Client: My target is a bacterial OmpA-like domain-containing protein: MNQITKTLLLTALAAGLSSQAAARDVHHRWCAEEAPVAQPVVAAPQVERINLSADALFRFNQSDAADMLPEGKATLDRLAENLVSRQAHIDSIALTGHTDRLGSEQYNYNLGLRRAQTVKDYLQGKGVQAPISVASAGESQPVTTACTGTRATAALKACLQPDRRVTVDISGTAAQ

My starting minibinder has 74 residues: QDDDDEYDEDELLRQSRDILAEYKKASPGERPAIRKDIKKTYDTYPPKGRKAWRAEIRKSGLSDADIQELLKFL

Backbone model:
Amino acid sequence: MNQITKTLLLTALAAGLSSQAAARDVHHRWCAEEAPVAQPVVAAPQVERINLSADALFRFNQSDAADMLPEGKATLDRLAENLVSRQAHIDSIALTGHTDRLGSEQYNYNLGLRRAQTVKDYLQGKGVQAPISVASAGESQPVTTACTGTRATAALKACLQPDRRVTVDISGTAAQ
Amino acid sequence: QDDDDEYDEDELLRQSRDILAEYKKASPGERPAIRKDIKKTYDTYPPKGRKAWRAEIRKSGLSDADIQELLKFL
């Protein structure tokens, strides 16, 4: 399953005293007592993205917990177990609901928001304690680029399926 | 052709009633954006769904002038 996307922000701060062997022998007494040491490399915050297929989580166009599919619950159970197991390293979780472009913008925004909220409630009920925020992008952030047409045919709905998702952005302190 | 007329009736009813209620409450300046959103979703439906959408507009409780304006826009 290639639904996991990791976003890494790498910031390397390397500050150090460049030592020159000859110069150090002459002047190191003063530097050794009070000289600034090389600053530790501060690892950048890590953002990991997981994509959850809305069609795998919910019956079509549904968003309530009662409409979650058994496969969807199993997926969220595994996600919750993973999140709980590394909870000390998680600063926050951001859930964003996404839809395809079929339907009204207002309806799609609200559908995305309700789906993100249902996932949040489910994860919290499974013991995830990290702060979870919810948002909706509605139809505004598609990942498909080659699906043409306006009529909601079965073929177009199938083409747009990757856009119907909940993204899980996990922010934590990098361990290195 | 006939299979191409299938649509999610429950979705249409829920969506149309929500959008039309917002349209009734909207100020004149807000209405053009809502009409555009109505047109967008209307255009995704097959002929039977478009007919059902027009029926929801007629049942919405909007004035006759507002109903005619929406139907002409679509």
């Amino acid at each position: 399953m290639n639904q996991i996307t990791k976003t890494l922000l790498l910031t390397a701060l390397a500050a150090g005293l460049s030592s020159q062997a000859a110069a150090r022998d002459v002047h190191h007494r003063w530097c050794a007592e009070e000289a600034p040491v090389a600053q530790p490399v501060v690892a950048a915050p890590q953002v990991e993205r997981i994509n959850l297929s809305a069609d795998a989580l919910f019956r079509f166009n549904q968003s309530d917990a009662a409409d979650m599919l058994p496969e969807g619950k199993a997926t969220l159970d595994r996600l919750a177990e993973n999140l709980v197991s590394r909870q000390a390293h998680i600063d926050s979780i951001a859930l964003t609901g996404h839809t395809d472009r079929l339907g009204s913008e207002q309806y799609n925004y609200n559908l995305g928001l309700r789906r993100a909220q249902t996932v949040k409630d489910y994860l919290q009920g499974k013991g995830v304690q990290a702060p979870i925020s919810v948002a909706s992008a509605g139809e505004s952030q598609p990942v498909t680029t080659a699906c043409t047409g306006t009529r909601a045919t079965a073929a177009l709905k199938a083409c747009l399926q990757p856009d119907r998702r909940v993204t899980v952005d996990i922010s934590g302190t990098a361990a290195q | 052709q006939d299979d191409d007329d299938e649509y999610d009736e429950d979705e249409l009813l829920r969506q149309s009633r929500d959008i039309l209620a917002e349209y009734k409450k909207a100020s004149p300046g807000e209405r053009p954006a809502i009409r555009k959103d109505i047109k967008k979703t209307y255009d995704t439906y097959p002929p039977k769904g478009r007919k059902a959408w027009r029926a929801e507009i007629r049942k919405s409780g909007l004035s006759d002038a507002d109903i005619q304006e929406l139907l002409k826009f679509l």

Where do they meet?

Consultant: Mainly along the target's loop from Arg101 to Ser104 and the following helix, which carries Glu105, Gln106 and Tyr107. The binder's first two helices face this stretch, and the second also reaches the target's Glu139 and Ala152. All structures and outcomes here are computed predictions, with no binding measured.

Client: Is glutamine 15 to phenylalanine, with tyrosine 45 to arginine, favourable for binding?

Consultant: Strongly unfavourable, by prediction. Gln15, in the binder's first helix, hydrogen-bonds to the target's Ser104 backbone and rests against Tyr107, while binder loop residue Tyr45 only grazes target Arg151. Phenylalanine cannot make that bond, though either mutation could be responsible.

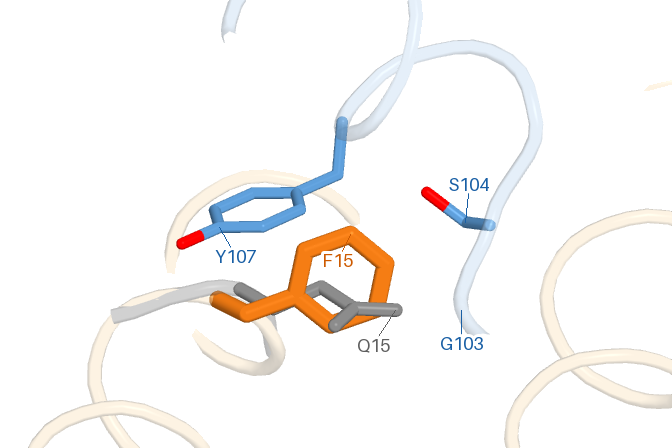
Glutamine 15 to phenylalanine, laid onto the earlier design's pose, with the old side chain gray, the new one orange, and target Gly103, Ser104 and Tyr107 blue. Each close-up shows one of several predicted models, with close polar atoms joined by dashes; a bond that most other predictions lack is treated as absent in the text.

Client: Would aspartate 8 to leucine, with lysine 40 to threonine, outcompete the working design?

Consultant: No, it is predicted to lose badly. The binder's loop residue Asp8 has no steady partner, but Lys40, in its second helix, hydrogen-bonds to the target's Arg101 and Gly103 backbones and forms a salt bridge with Glu139. Short, uncharged threonine probably cannot replace it.

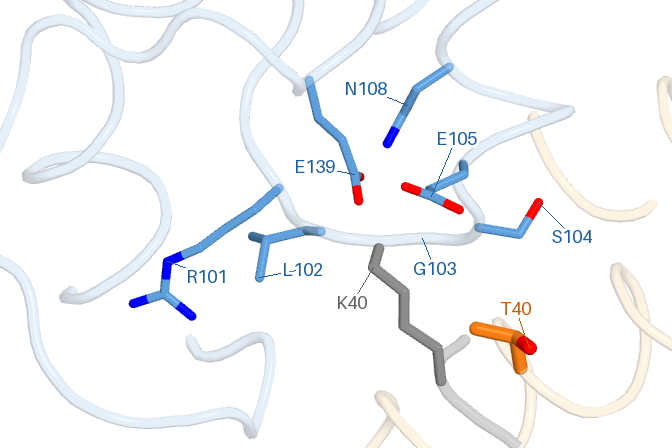
Lysine 40 to threonine, near target Arg101, Gly103 and Glu139.

Client: What would you expect from glutamate 22 to phenylalanine?

Consultant: Expect roughly unchanged binding. Glu22, in the binder's first helix, just brushes target Gln106. The ring lies more fully against it, but with no evident benefit, so the working design stays as it is.

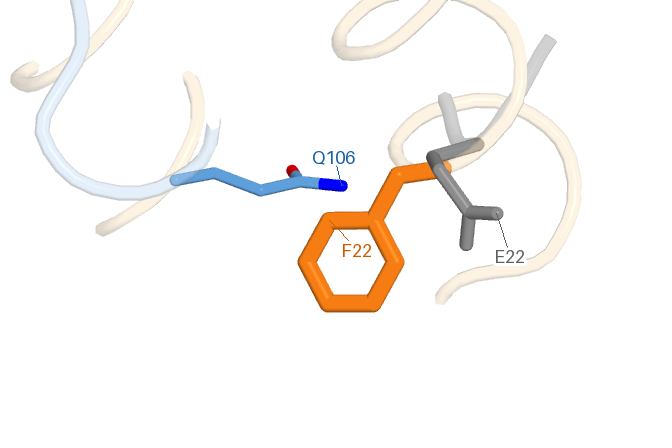
Glutamate 22 to phenylalanine, beside target Gln106.

Client: Is aspartate 37 to asparagine favourable or unfavourable?

Consultant: Very unfavourable in the model, with no reliable placement on the target. Asp37, in the binder's second helix, hydrogen-bonds to the backbone of target Glu105 and Gln106. Backbone NH groups at the start of a helix suit a negative charge, which may explain why the neutral amide does poorly.

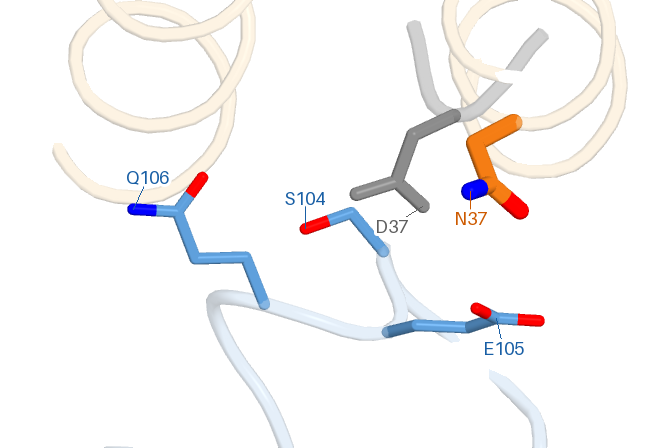
Aspartate 37 to asparagine, with target Ser104, Glu105 and Gln106.

Client: Would threonine 44 to alanine beat the working design?

Consultant: No, it would probably lose, though this prediction is less certain. The binder's second helix keeps its backbone hydrogen bond from this position to target Ala152, but the smaller side chain gives up contact with target Leu102, a plausible cost.

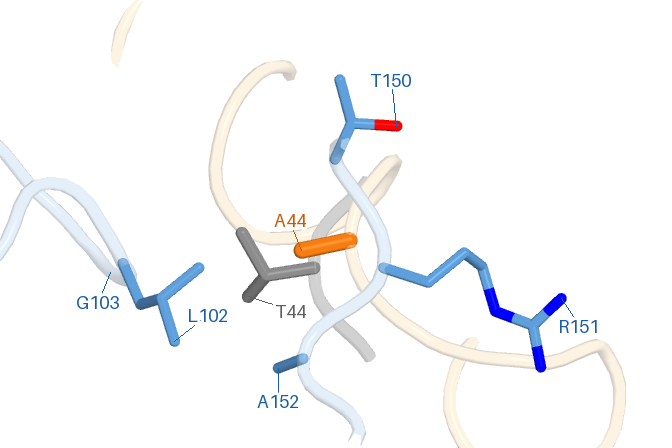
Threonine 44 to alanine, near target Leu102 and Ala152.

Client: What should I expect from lysine 40 to asparagine plus threonine 44 to lysine?

Consultant: Expect weaker binding, likely. The variant has no dependable bound arrangement. Asparagine lacks the charge to pair with target Glu139, and the new lysine may sit poorly beside target Leu102 and Arg151, but the effects cannot be separated.

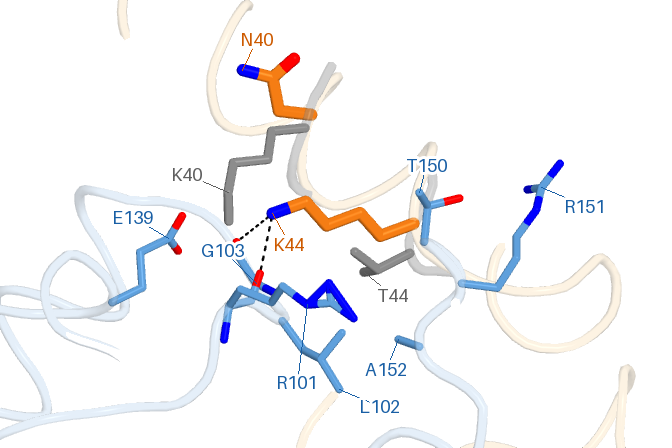
Lysine 40 to asparagine and threonine 44 to lysine, with target Leu102, Glu139 and Arg151.

Client: Does aspartate 37 to glutamate favour binding?

Consultant: No, the prediction is strongly unfavourable, and the docking becomes uncertain. The charge is retained, so length is the likely problem: an extra methylene may carry the carboxylate past the backbone of target Glu105 and Gln106.

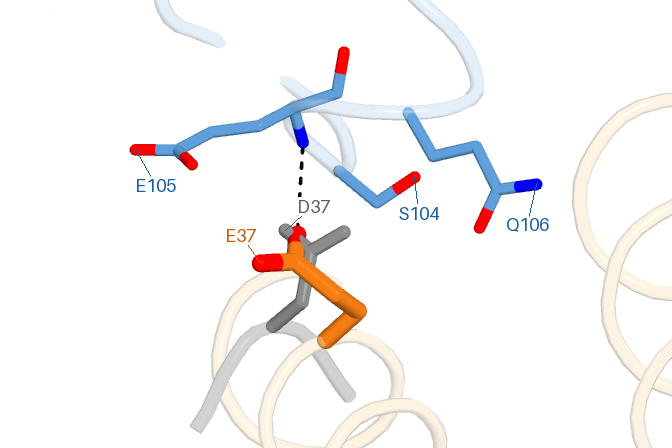
Aspartate 37 to glutamate, beside target Ser104, Glu105 and Gln106.

Client: Would threonine 41 to lysine outcompete the working design?

Consultant: No, it is expected to lose by a wide margin. Thr41, in the binder's second helix, lies against target Gly103 and Ser104. No convincing complex emerges with lysine, perhaps because a long, charged side chain crowds this close approach.

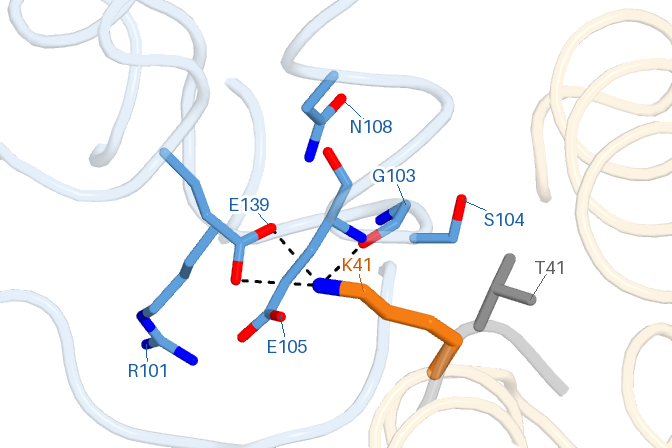
Threonine 41 to lysine, near target Gly103, Ser104 and Glu105.

Client: And what would threonine 41 to glutamine do?

Consultant: Expect much weaker binding, again without a trustworthy placement. Glutamine is neutral, which suggests that size beside target Gly103 and Ser104 is a problem even without charge.

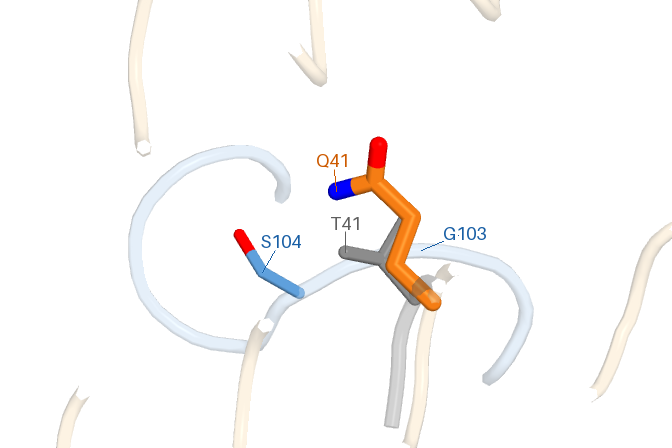
Threonine 41 to glutamine, with target Gly103 and Ser104.

Client: Is glutamine 15 to leucine, with proline 47 to glutamine, favourable?

Consultant: Highly unfavourable, as modelled. Leucine cannot hydrogen-bond to the target's Ser104 backbone as glutamine does. Pro47, in the binder's third helix, hardly meets target Arg151, but might matter to the fold, so the cause remains open.

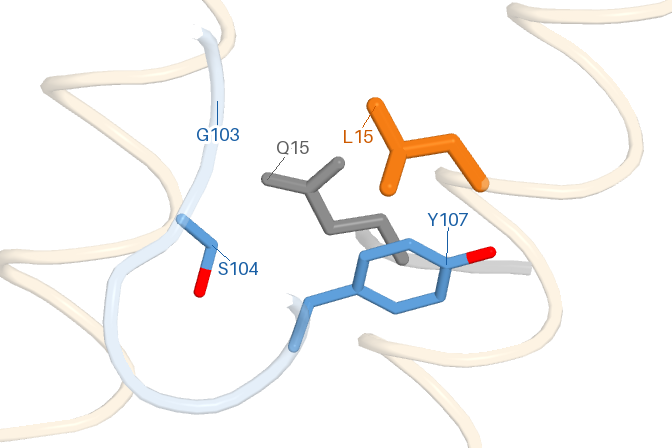
Glutamine 15 to leucine, near target Gly103, Ser104 and Tyr107.

Client: Would aspartate 18 to methionine win against the working design?

Consultant: Yes, by a large predicted margin. Asp18, in the binder's first helix, makes no lasting contact, whereas methionine settles against target Gln106 and Tyr107. Its flexible, nonpolar chain plausibly covers surface that a short carboxylate cannot. Binder Gln15 and Asp37 also gain contacts with target Ser104. This becomes the working design.

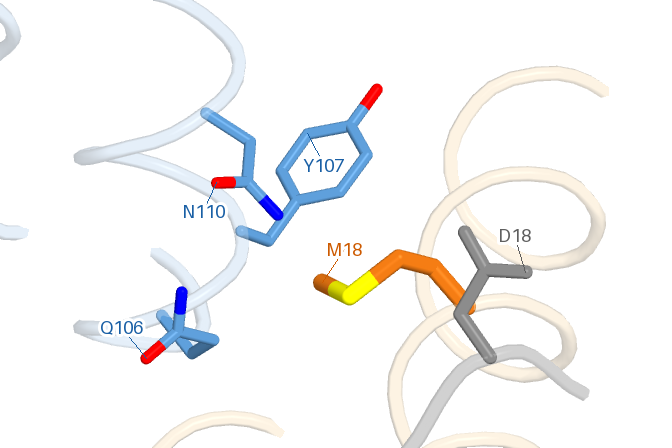
Aspartate 18 to methionine, with target Gln106, Tyr107 and Asn110.

Client: What would you expect if lysine 40 to tyrosine were added?

Consultant: Expect far weaker binding, with no well-defined complex. Tyrosine is large but uncharged, so it probably cannot stand in for the ammonium group linking the target's Arg101 and Gly103 backbones with Glu139.

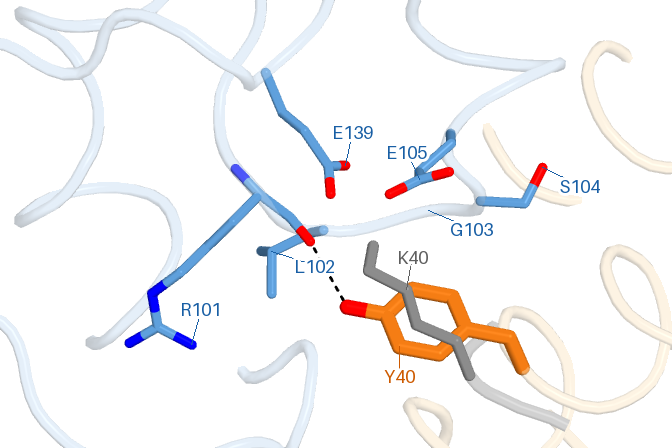
Lysine 40 to tyrosine, near target Arg101, Gly103 and Glu139.

Client: Is arginine 14 to glutamate, with isoleucine 19 to leucine, favourable or unfavourable?

Consultant: Favourable, by prediction, and both first-helix mutations are carried forward. In the working design, Arg14 only skims target Asn61, Gln62 and Tyr107; glutamate lies against Tyr107 and hydrogen-bonds to it. Leucine touches target Ser104 as isoleucine does, while binder Thr41 trades packing against Ser104 for a hydrogen bond to its backbone. Neither mutation can be credited alone.

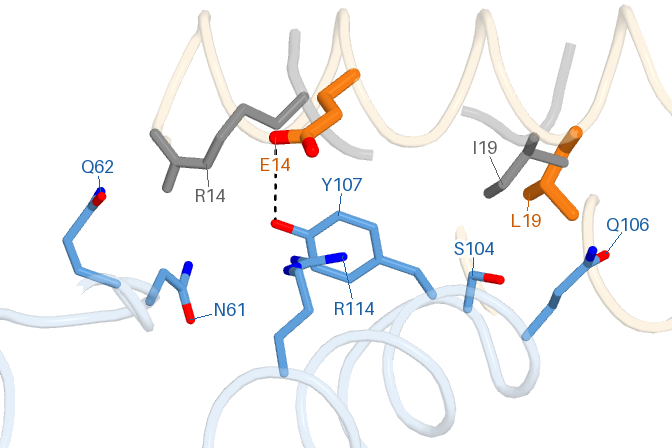
Arginine 14 to glutamate and isoleucine 19 to leucine, with target Ser104, Tyr107 and Arg114.

Client: Would glutamate 22 to aspartate, with threonine 41 to glutamine, outcompete that design?

Consultant: No, it is predicted to lose. Glutamine is accommodated this time against target Gly103 and Ser104, but lacks threonine's hydrogen bond. The shorter Asp22 and the binder's Met18 both lose touch with target Gln106, so either mutation may contribute.

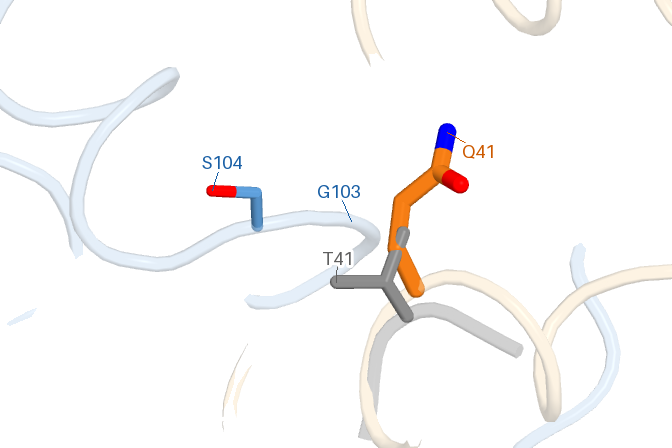
Threonine 41 to glutamine, beside target Gly103 and Ser104.

Client: What would aspartate 37 to alanine bring?

Consultant: Expect much weaker binding, and no secure placement. A methyl group cannot make the hydrogen bonds to target Ser104 and the Glu105 and Gln106 backbones, and the gains elsewhere apparently do not compensate.

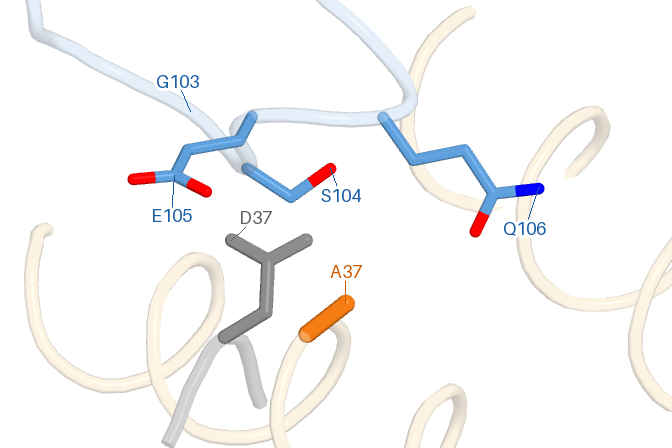
Aspartate 37 to alanine, near target Ser104, Glu105 and Gln106.

Client: Is threonine 41 to glycine favourable?

Consultant: Favourable in the model, so it joins the working design. Glycine gives up the hydrogen bond and scarcely contacts target Gly103 and Ser104, yet binder Glu11 now rests against target Tyr107, and binder Gln15 against Ser104. Removing the side chain may let the first helix seat better.

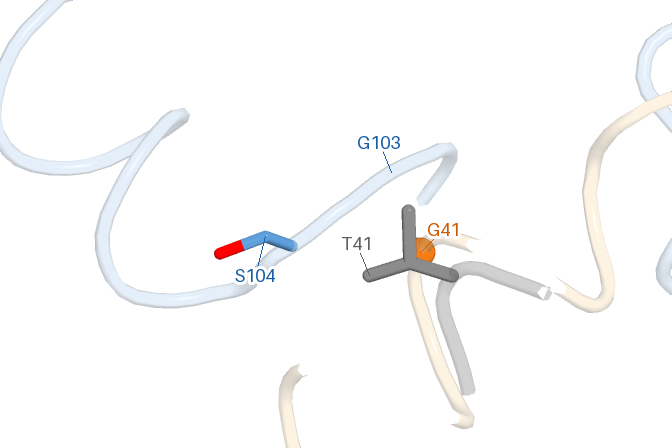
Threonine 41 to glycine, with target Gly103 and Ser104.

Client: Would glutamine 15 to isoleucine, with methionine 18 to asparagine, beat the working design?

Consultant: No, it is predicted to fall far behind. Isoleucine keeps contact with target Tyr107 but loses the bond to the Ser104 backbone, and asparagine gives up methionine's packing, only brushing target Gln106. Hydrogen bonds from binder Glu14 to Tyr107 and binder Asp37 to Ser104 also disappear.

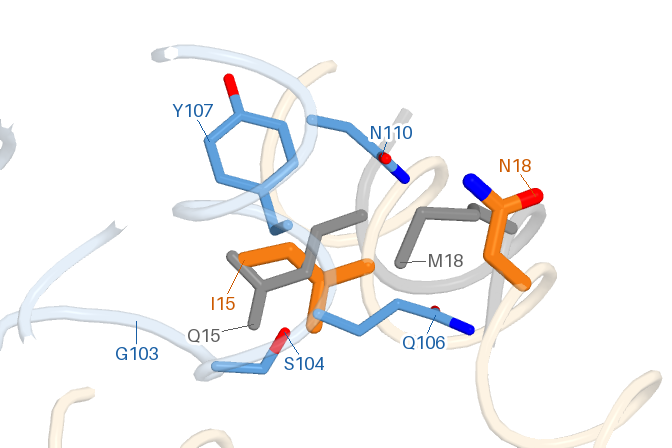
Glutamine 15 to isoleucine and methionine 18 to asparagine, near target Ser104, Gln106 and Tyr107.

Client: What would you expect from glutamate 11 to arginine?

Consultant: Expect about the same binding. Glu11, in the binder's first helix, hydrogen-bonds to target Asn61; arginine bonds instead to the target's Asn108 and Leu102 backbone. Both lie against Tyr107. The exchange looks even, and glutamate stays.

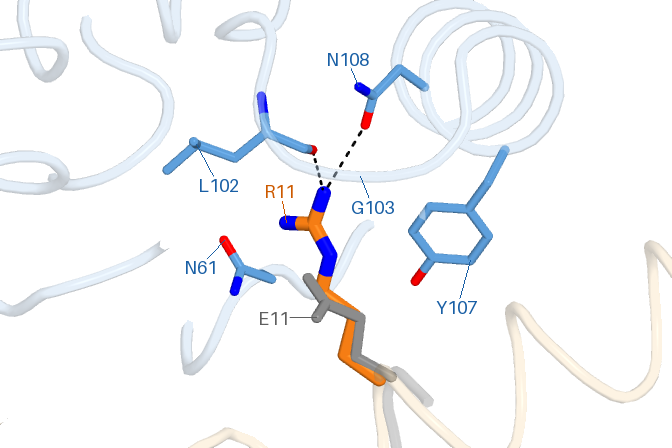
Glutamate 11 to arginine, with target Asn61, Leu102, Tyr107 and Asn108.

Client: Which design comes out best overall?

Consultant: The one combining arginine 14 to glutamate, aspartate 18 to methionine, isoleucine 19 to leucine and threonine 41 to glycine. Its interface is confidently modelled, and its predicted binding is far better than the starting design's: QDDDDEYDEDELLEQSRMLLAEYKKASPGERPAIRKDIKKGYDTYPPKGRKAWRAEIRKSGLSDADIQELLKFL

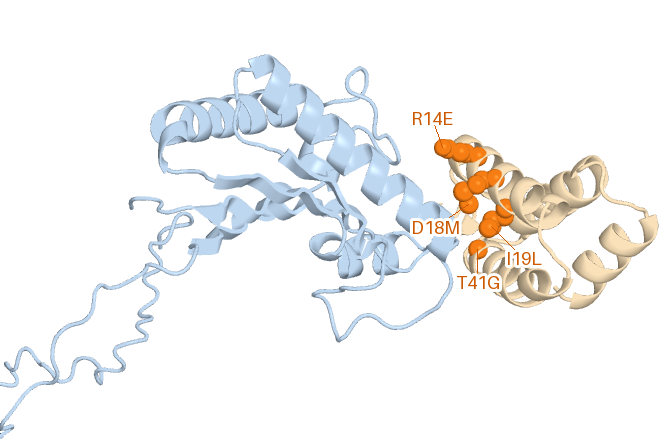
The final complex, with the target pale blue, the binder pale orange and side chains that differ from the start as orange spheres.

Client: So what does this target want from a binder?

Consultant: The predictions favour precise polar contacts with its backbone. On the binder's second helix, that means aspartate at 37, facing the start of the target helix, and lysine at 40, joining the target loop to Glu139. Position 41 does best as glycine, and threonine at 44 probably helps by touching target Leu102.

On the first helix, they favour covering target Gln106 and Tyr107, most clearly with nonpolar methionine at 18. Binder Glu14 and Leu19 are favoured as a pair, with Glu14 also forming a salt bridge to target Arg114 in the final model. Binder Gln15 seems worth keeping for its bond to the Ser104 backbone, although it is never mutated alone. Positions 11 and 22 show some tolerance.

The predictions argue against changing length or charge at 37, replacing the lysine at 40, or placing a long side chain at 41.